Engineer: The target is a putative antitoxin component of a toxin-antitoxin system, from the TIGR02293 family, and the binder is a nanobody.

Target sequence, possibly a single domain: MSMATIARKTVAQFVPSSSIAKAARIQPGRSLGLKRMELPTLLKVITSGLRWSAVESFLQESGFTQLQLAQYLGIPVRTLARRKEAGGLDENESERLLRLSEIYDAALDLFAGDKADAREWLLSPVRGLNNSRPIDYARTDYGAREVRNLIGRLEHGVFS

Starting nanobody: QVQLVESGGGLVQPGGSLRLSCAASGFTSPPSLVNWYRQVPGQGLEWVTSIKDDGTTRYADSVKGRFTVSRDNPKSTVSLQMNSLKPEDTGVYYCMALTFDGVWEYHWGQGTQVTVSS

Where do they meet?

Analyst: The target's site combines hydrophobic L110, F111, W121, L150 and L154, acidic D114 and D117, and a loop from S124 to R127. All structures and binding effects here are computed estimates, which experiments would have to confirm. Numbering runs sequentially along each chain, without an antibody scheme, and every swap is in the binder.

Engineer: In which direction does L98S/W104Y push binding?

Analyst: Downward, by prediction, so the starting design remains the running best. Both CDR3 residues originally rest against target F111, and neither replacement does, although tyrosine keeps the backbone hydrogen bonds to target P125 and R127. Uncovering F111 probably hurts, but this round cannot apportion the blame.

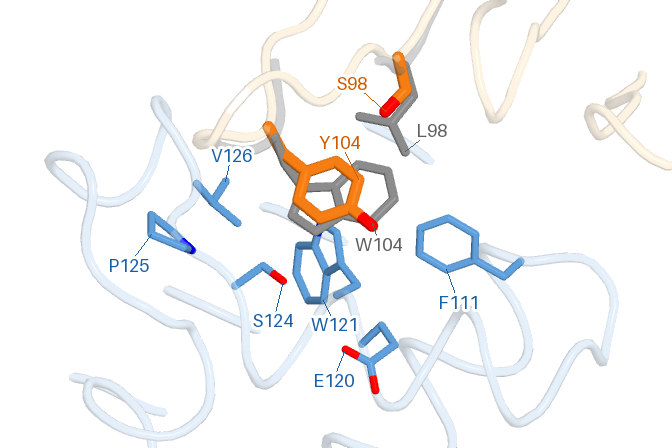
L98S/W104Y is shown near target F111 and W121, with old side chains gray, new ones orange and target residues blue. Here and below, any dashes link polar atoms that lie close in one sampled model; the description keeps to bonds found in a majority of the models.

Engineer: Is F100Y/Y106K bad news for binding?

Analyst: Yes, predicted binding falls sharply, and the pair is dropped. Beforehand, binder F100 touches target S124, and Y106 lies against target L150 and L154. The variant cannot be placed reliably, so its contacts are unknown, though a charged lysine beside two leucines is plausibly costly.

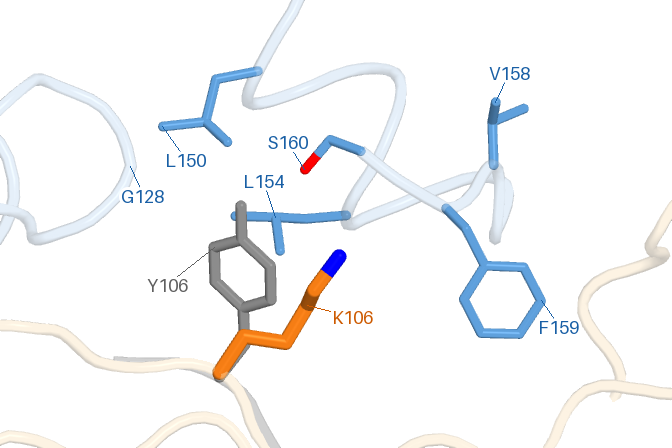
Y106K is overlaid on the earlier design's pose, near target L150, L154 and F159.

Engineer: Suppose D53W were present. Would the nanobody become a poorer binder?

Analyst: Yes, a poorer one in the model, so D53 stays. This CDR2 aspartate sits near the like charge of target D117. Tryptophan removes that repulsion but finds no lasting contact, and binder K52 loses its packing against target F111, which may outweigh any relief.

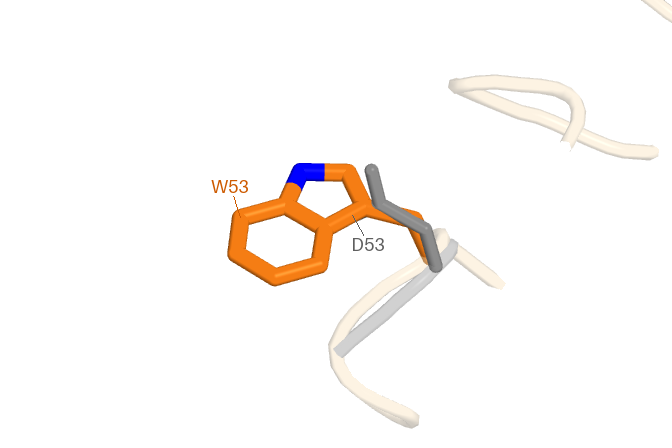
D53W is shown with the old binder overlaid on the new pose and no target residue close enough to draw.

Engineer: Does F100Y alone favour binding or disfavour it?

Analyst: Neither, the prediction suggests, and F100 stays. Either ring touches target S124. Elsewhere, binder Y37 gains contact with target E155, while N35 loses a hydrogen bond to target L154. This points to Y106K as the likelier cause of the earlier pair's fall.

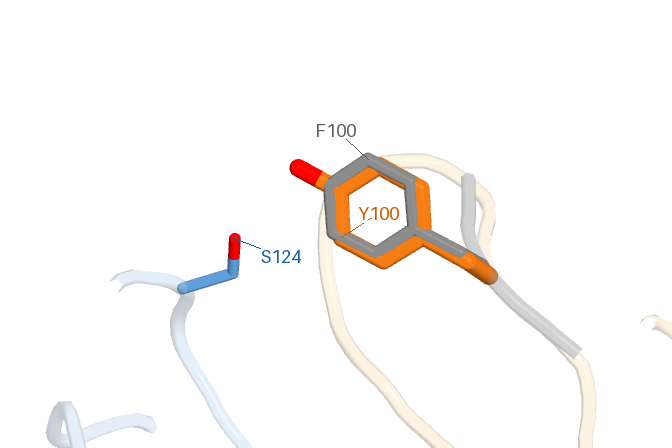
F100Y is shown beside target S124.

Engineer: In which direction does T56R push binding?

Analyst: Upward, by a large predicted margin, and it joins the running best. In CDR2, threonine only grazes target A112, whereas arginine hydrogen-bonds to the backbone of G113 and lies against D114. A long, positive side chain seems well suited to this acidic edge. Binder S32 also gains a hydrogen bond to target D117.

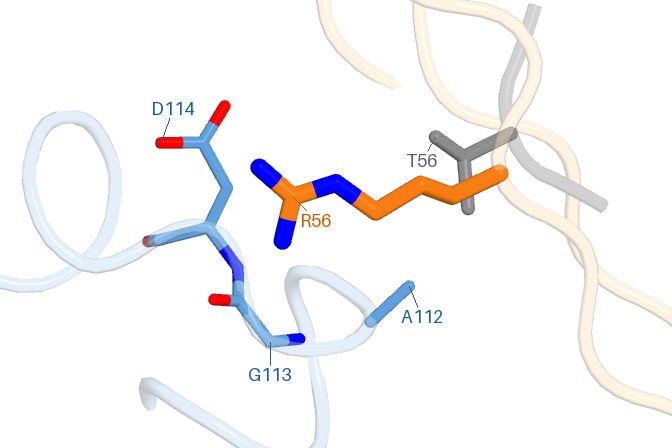
T56R is shown with target A112, G113 and D114.

Engineer: Is R56F/Y106F bad news for binding?

Analyst: Yes, computed binding weakens, so neither is kept. F56 gives up arginine's contacts with target G113 and D114. F106 keeps target L154 and adds L110 and W121, but the pose shifts and binder S32 loses its hydrogen bond. The lost polar contacts may outweigh the added packing, though the swaps are not separated.

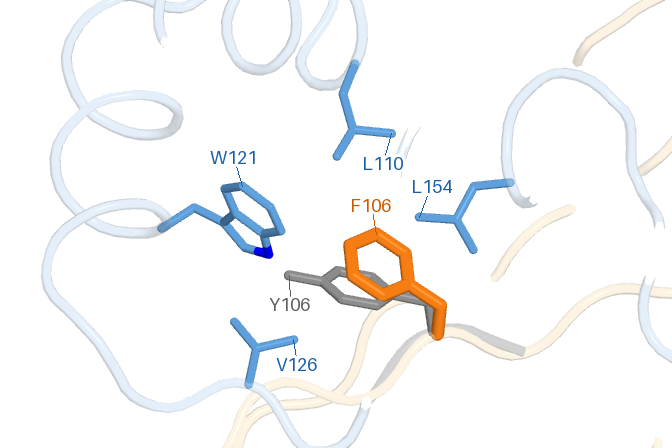
Y106F is shown near target L110, W121 and L154, with the old binder overlaid on the new pose.

Engineer: Suppose S32A were present. Would this be a poorer binder?

Analyst: No, it is predicted to be about as good, and S32 stays. Alanine at this CDR1 position cannot make serine's hydrogen bond to target D117 and only brushes F111 and D117. That bond apparently adds little, perhaps because water can satisfy the same groups.

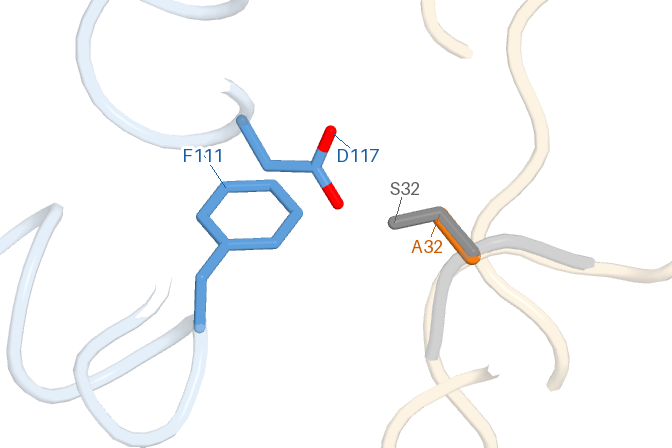
S32A is shown with target F111 and D117.

Engineer: Does L98I favour binding or disfavour it?

Analyst: It favours it in the model and is carried forward alongside R56. Leucine contacts target F111, while isoleucine reaches both L110 and F111, and binder W104 regains contact with target S124. The two side chains are equal in size, so branching nearer the backbone probably fits this hydrophobic patch better.

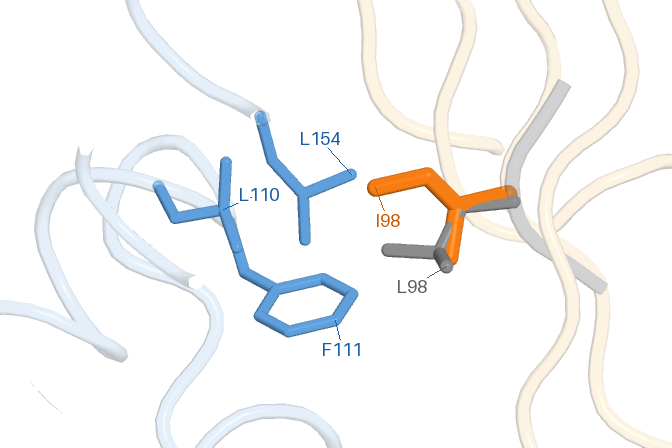
L98I is shown with target L110, F111 and L154.

Engineer: Which way does W104Y alone push binding?

Analyst: Steeply downward, by prediction, so W104 stays. Tryptophan spans target F111, D117, E120, W121, S124 and V126, and hydrogen-bonds to the backbone of E120. Tyrosine retains the backbone pairing with the target loop but loses F111, D117 and E120. Its single ring seems too small to bridge the same surface.

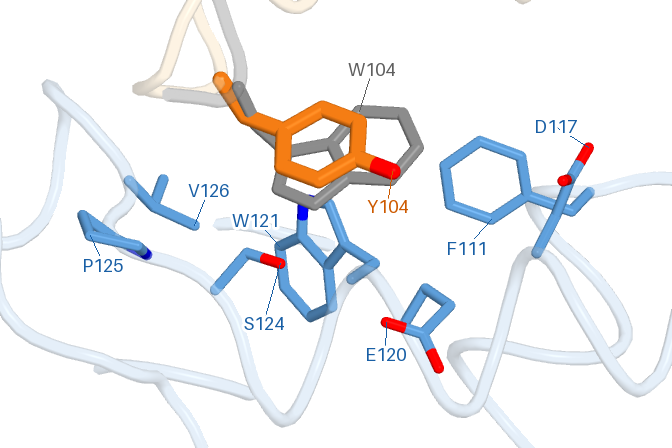
W104Y is shown with target F111, D117, E120 and W121.

Engineer: Is L33R/Y106M bad news for binding?

Analyst: No, it's good news in the prediction, and both enter the running best. In CDR1, L33 touches target L110 and F111. Arginine keeps F111, hydrogen-bonds to its backbone and forms salt bridges with D114 and D117. In CDR3, methionine gives up tyrosine's hydrogen bond to target S160 but extends the packing from L154 to L110 and L150.

The pose shifts too: binder N35 and L45 gain hydrogen bonds to the backbone of target L110 and E155, while binder S32 and Y37 lose theirs. Both swaps look chemically apt, and neither can take sole credit.

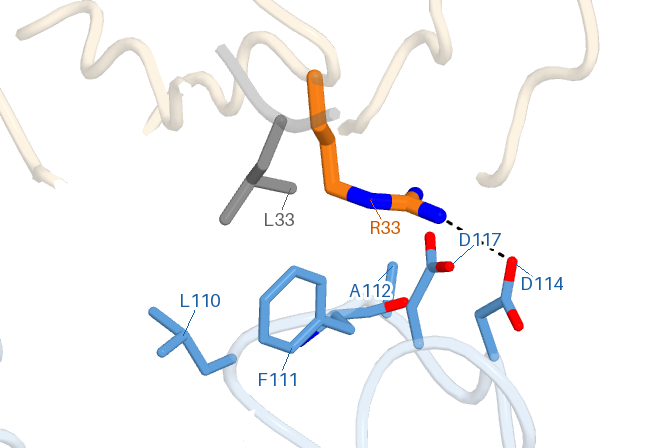
L33R is shown with target F111, D114 and D117.

Engineer: Suppose W104M were present. Would the nanobody bind more poorly?

Analyst: Yes, far more poorly as modelled, so the swap is discarded. Methionine still touches target E120, W121 and S124, but loses F111, V126 and the backbone bond to R127, and the pose moves. A flexible chain apparently cannot brace this region as the broad, rigid indole does.

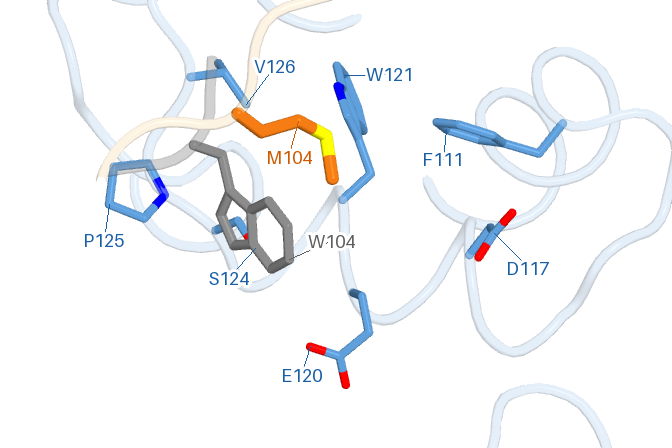
W104M is shown with target F111, E120, W121 and V126.

Engineer: Does R33A/V103P favour binding or disfavour it?

Analyst: It strongly disfavours predicted binding, and the running best stands. Alanine loses all of arginine's contacts. In CDR3, valine lies along target P125, V126 and R127, while proline keeps only R127. The pose also shifts, and either swap or both could be responsible.

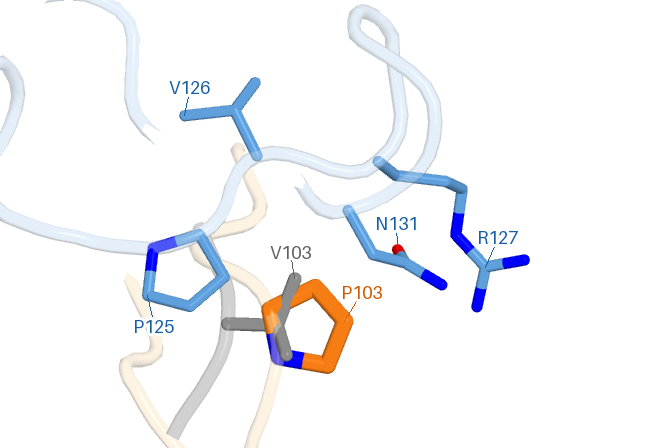
V103P is shown with target P125, V126, R127 and N131.

Engineer: In which direction does E105D push binding?

Analyst: Nowhere much; the prediction stays put, and E105 is retained. Both acids at this CDR3 position lie against target R127 and form a salt bridge with it. The flexible arginine can presumably accommodate a partner one carbon shorter.

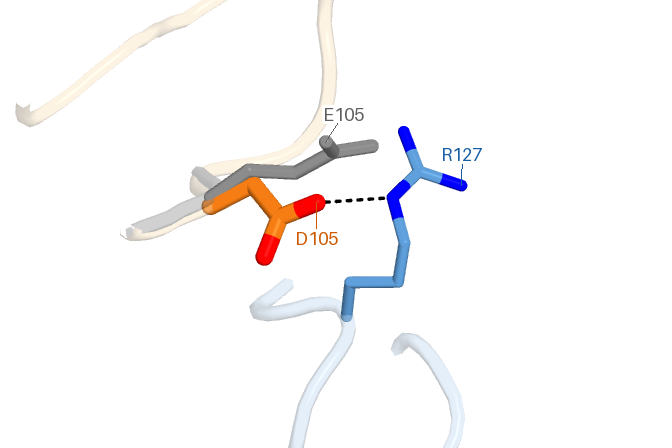
E105D is shown beside target R127.

Engineer: Is V103G/M106Y bad news for binding?

Analyst: Yes, a large loss is predicted, so neither is adopted. Glycine has no side chain to lay along the target loop and only skims P125 and R127. Tyrosine keeps target L110 and L154 and hydrogen-bonds to W121, but loses L150. Binder L45 also loses its backbone bond to target E155. Poorer packing at either position could explain the drop.

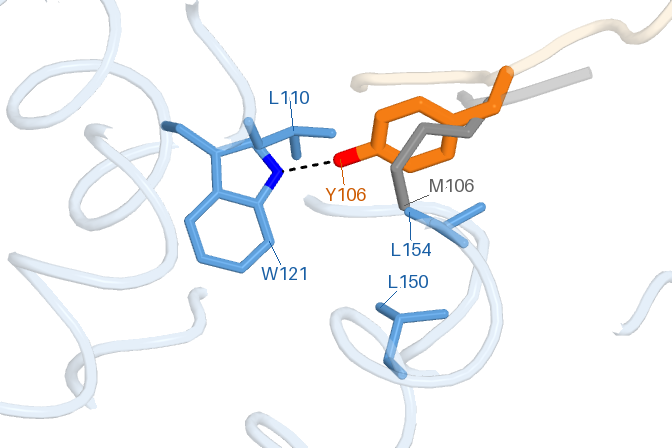
M106Y is shown with target L110, W121, L150 and L154.

Engineer: Suppose R33K were present. Would this become a poorer binder?

Analyst: Yes, a much poorer one by computation, and R33 stays. Lysine keeps the charge, yet loses both salt bridges and the hydrogen bond to target F111, which it now scarcely reaches. Binder N35 and L45 lose their hydrogen bonds too. Arginine's longer reach and forked tip probably let it engage several partners at once.

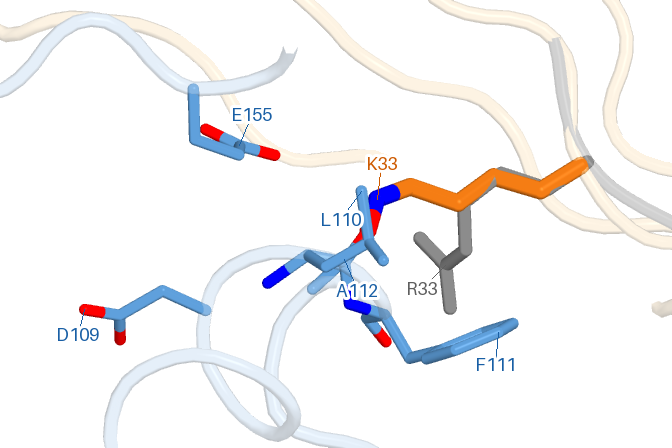
R33K is shown near target L110, F111 and A112, with the old binder overlaid on the new pose.

Engineer: Does I98T favour binding or disfavour it?

Analyst: It heavily disfavours it in the model, so I98 stays. Threonine branches like isoleucine but is smaller and polar, losing target L110 and hardly meeting F111. Binder R33, N35 and L45 also lose hydrogen bonds to the target backbone, suggesting that hydrophobic bulk here helps seat the wider interface.

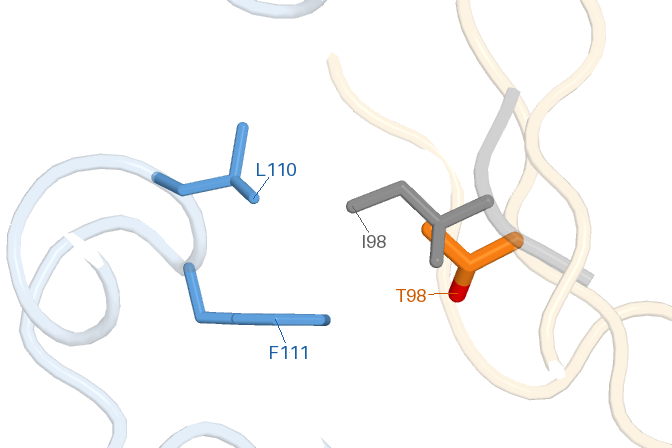
I98T is shown with target L110 and F111.

Engineer: Which way does V103Q push binding?

Analyst: Downward, according to the prediction, and V103 is kept. Glutamine touches target P125 but gives up valine's contacts with V126 and R127. A compact, nonpolar side chain seems to sit along this loop better than a longer, polar one.

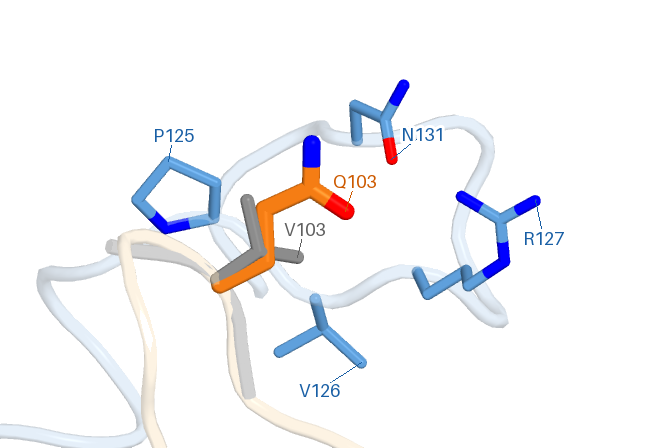
V103Q is shown with target P125, V126, R127 and N131.

Engineer: Is R33M bad news for binding?

Analyst: Yes, expected binding drops a long way, and the swap is set aside. Methionine preserves the packing against target F111, but not the hydrogen bond to its backbone or the salt bridges to D114 and D117. Taken with lysine, this suggests that neither packing nor charge alone replaces arginine.

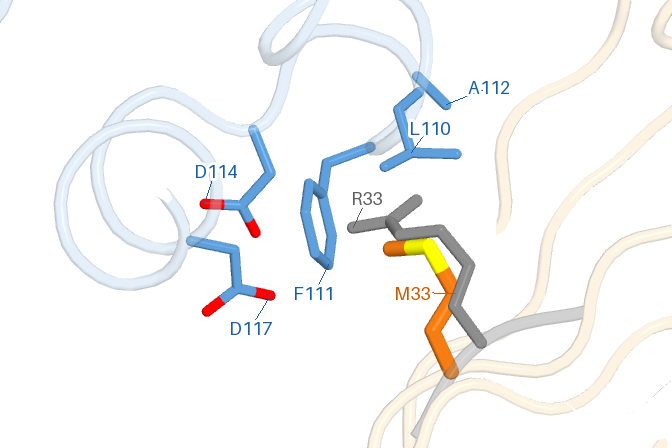
R33M is shown with target F111, D114 and D117.

Engineer: Which design comes out best overall?

Analyst: The one carrying L33R/T56R/L98I/Y106M. It is predicted to bind far better than the start, and its interface is modelled with confidence.

Final sequence: QVQLVESGGGLVQPGGSLRLSCAASGFTSPPSRVNWYRQVPGQGLEWVTSIKDDGRTRYADSVKGRFTVSRDNPKSTVSLQMNSLKPEDTGVYYCMAITFDGVWEMHWGQGTQVTVSS

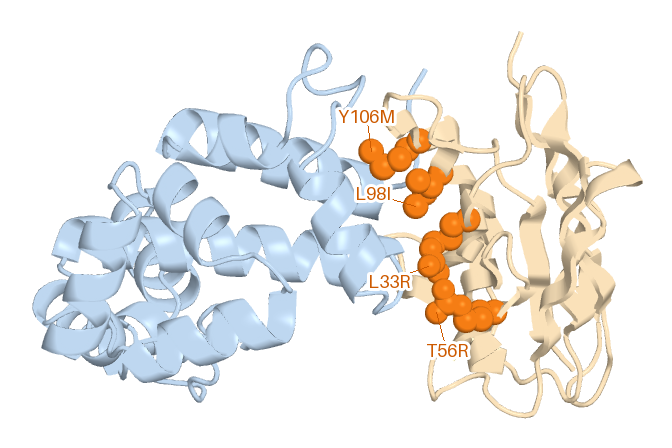
The whole final complex is shown with the target pale blue, the binder pale orange and the side chains that differ from the start as orange spheres.

Engineer: What does this target want from a binder?

Analyst: The predictions favour close hydrophobic packing bordered by positive charge. In the binder, tryptophan at 104 spans target F111, W121 and the adjoining loop, while isoleucine at 98 covers target L110 and F111. Methionine at 106 fits among the target's leucines, though its gain appears only together with L33R. The target's acidic patch favours arginine at binder 33, bridging D114 and D117, and at 56, which pairs with D114 in the final pose. Along the target loop, valine suits binder 103, and either acid at 105 serves for R127.

The predictions tolerate alanine at binder 32 and tyrosine at 100. They argue against shrinking 104, making 98 small or polar, replacing V103 with glutamine, putting tryptophan at 53 and, less certainly, placing lysine at 106. They also warn against replacing R33, even with a residue of the same charge.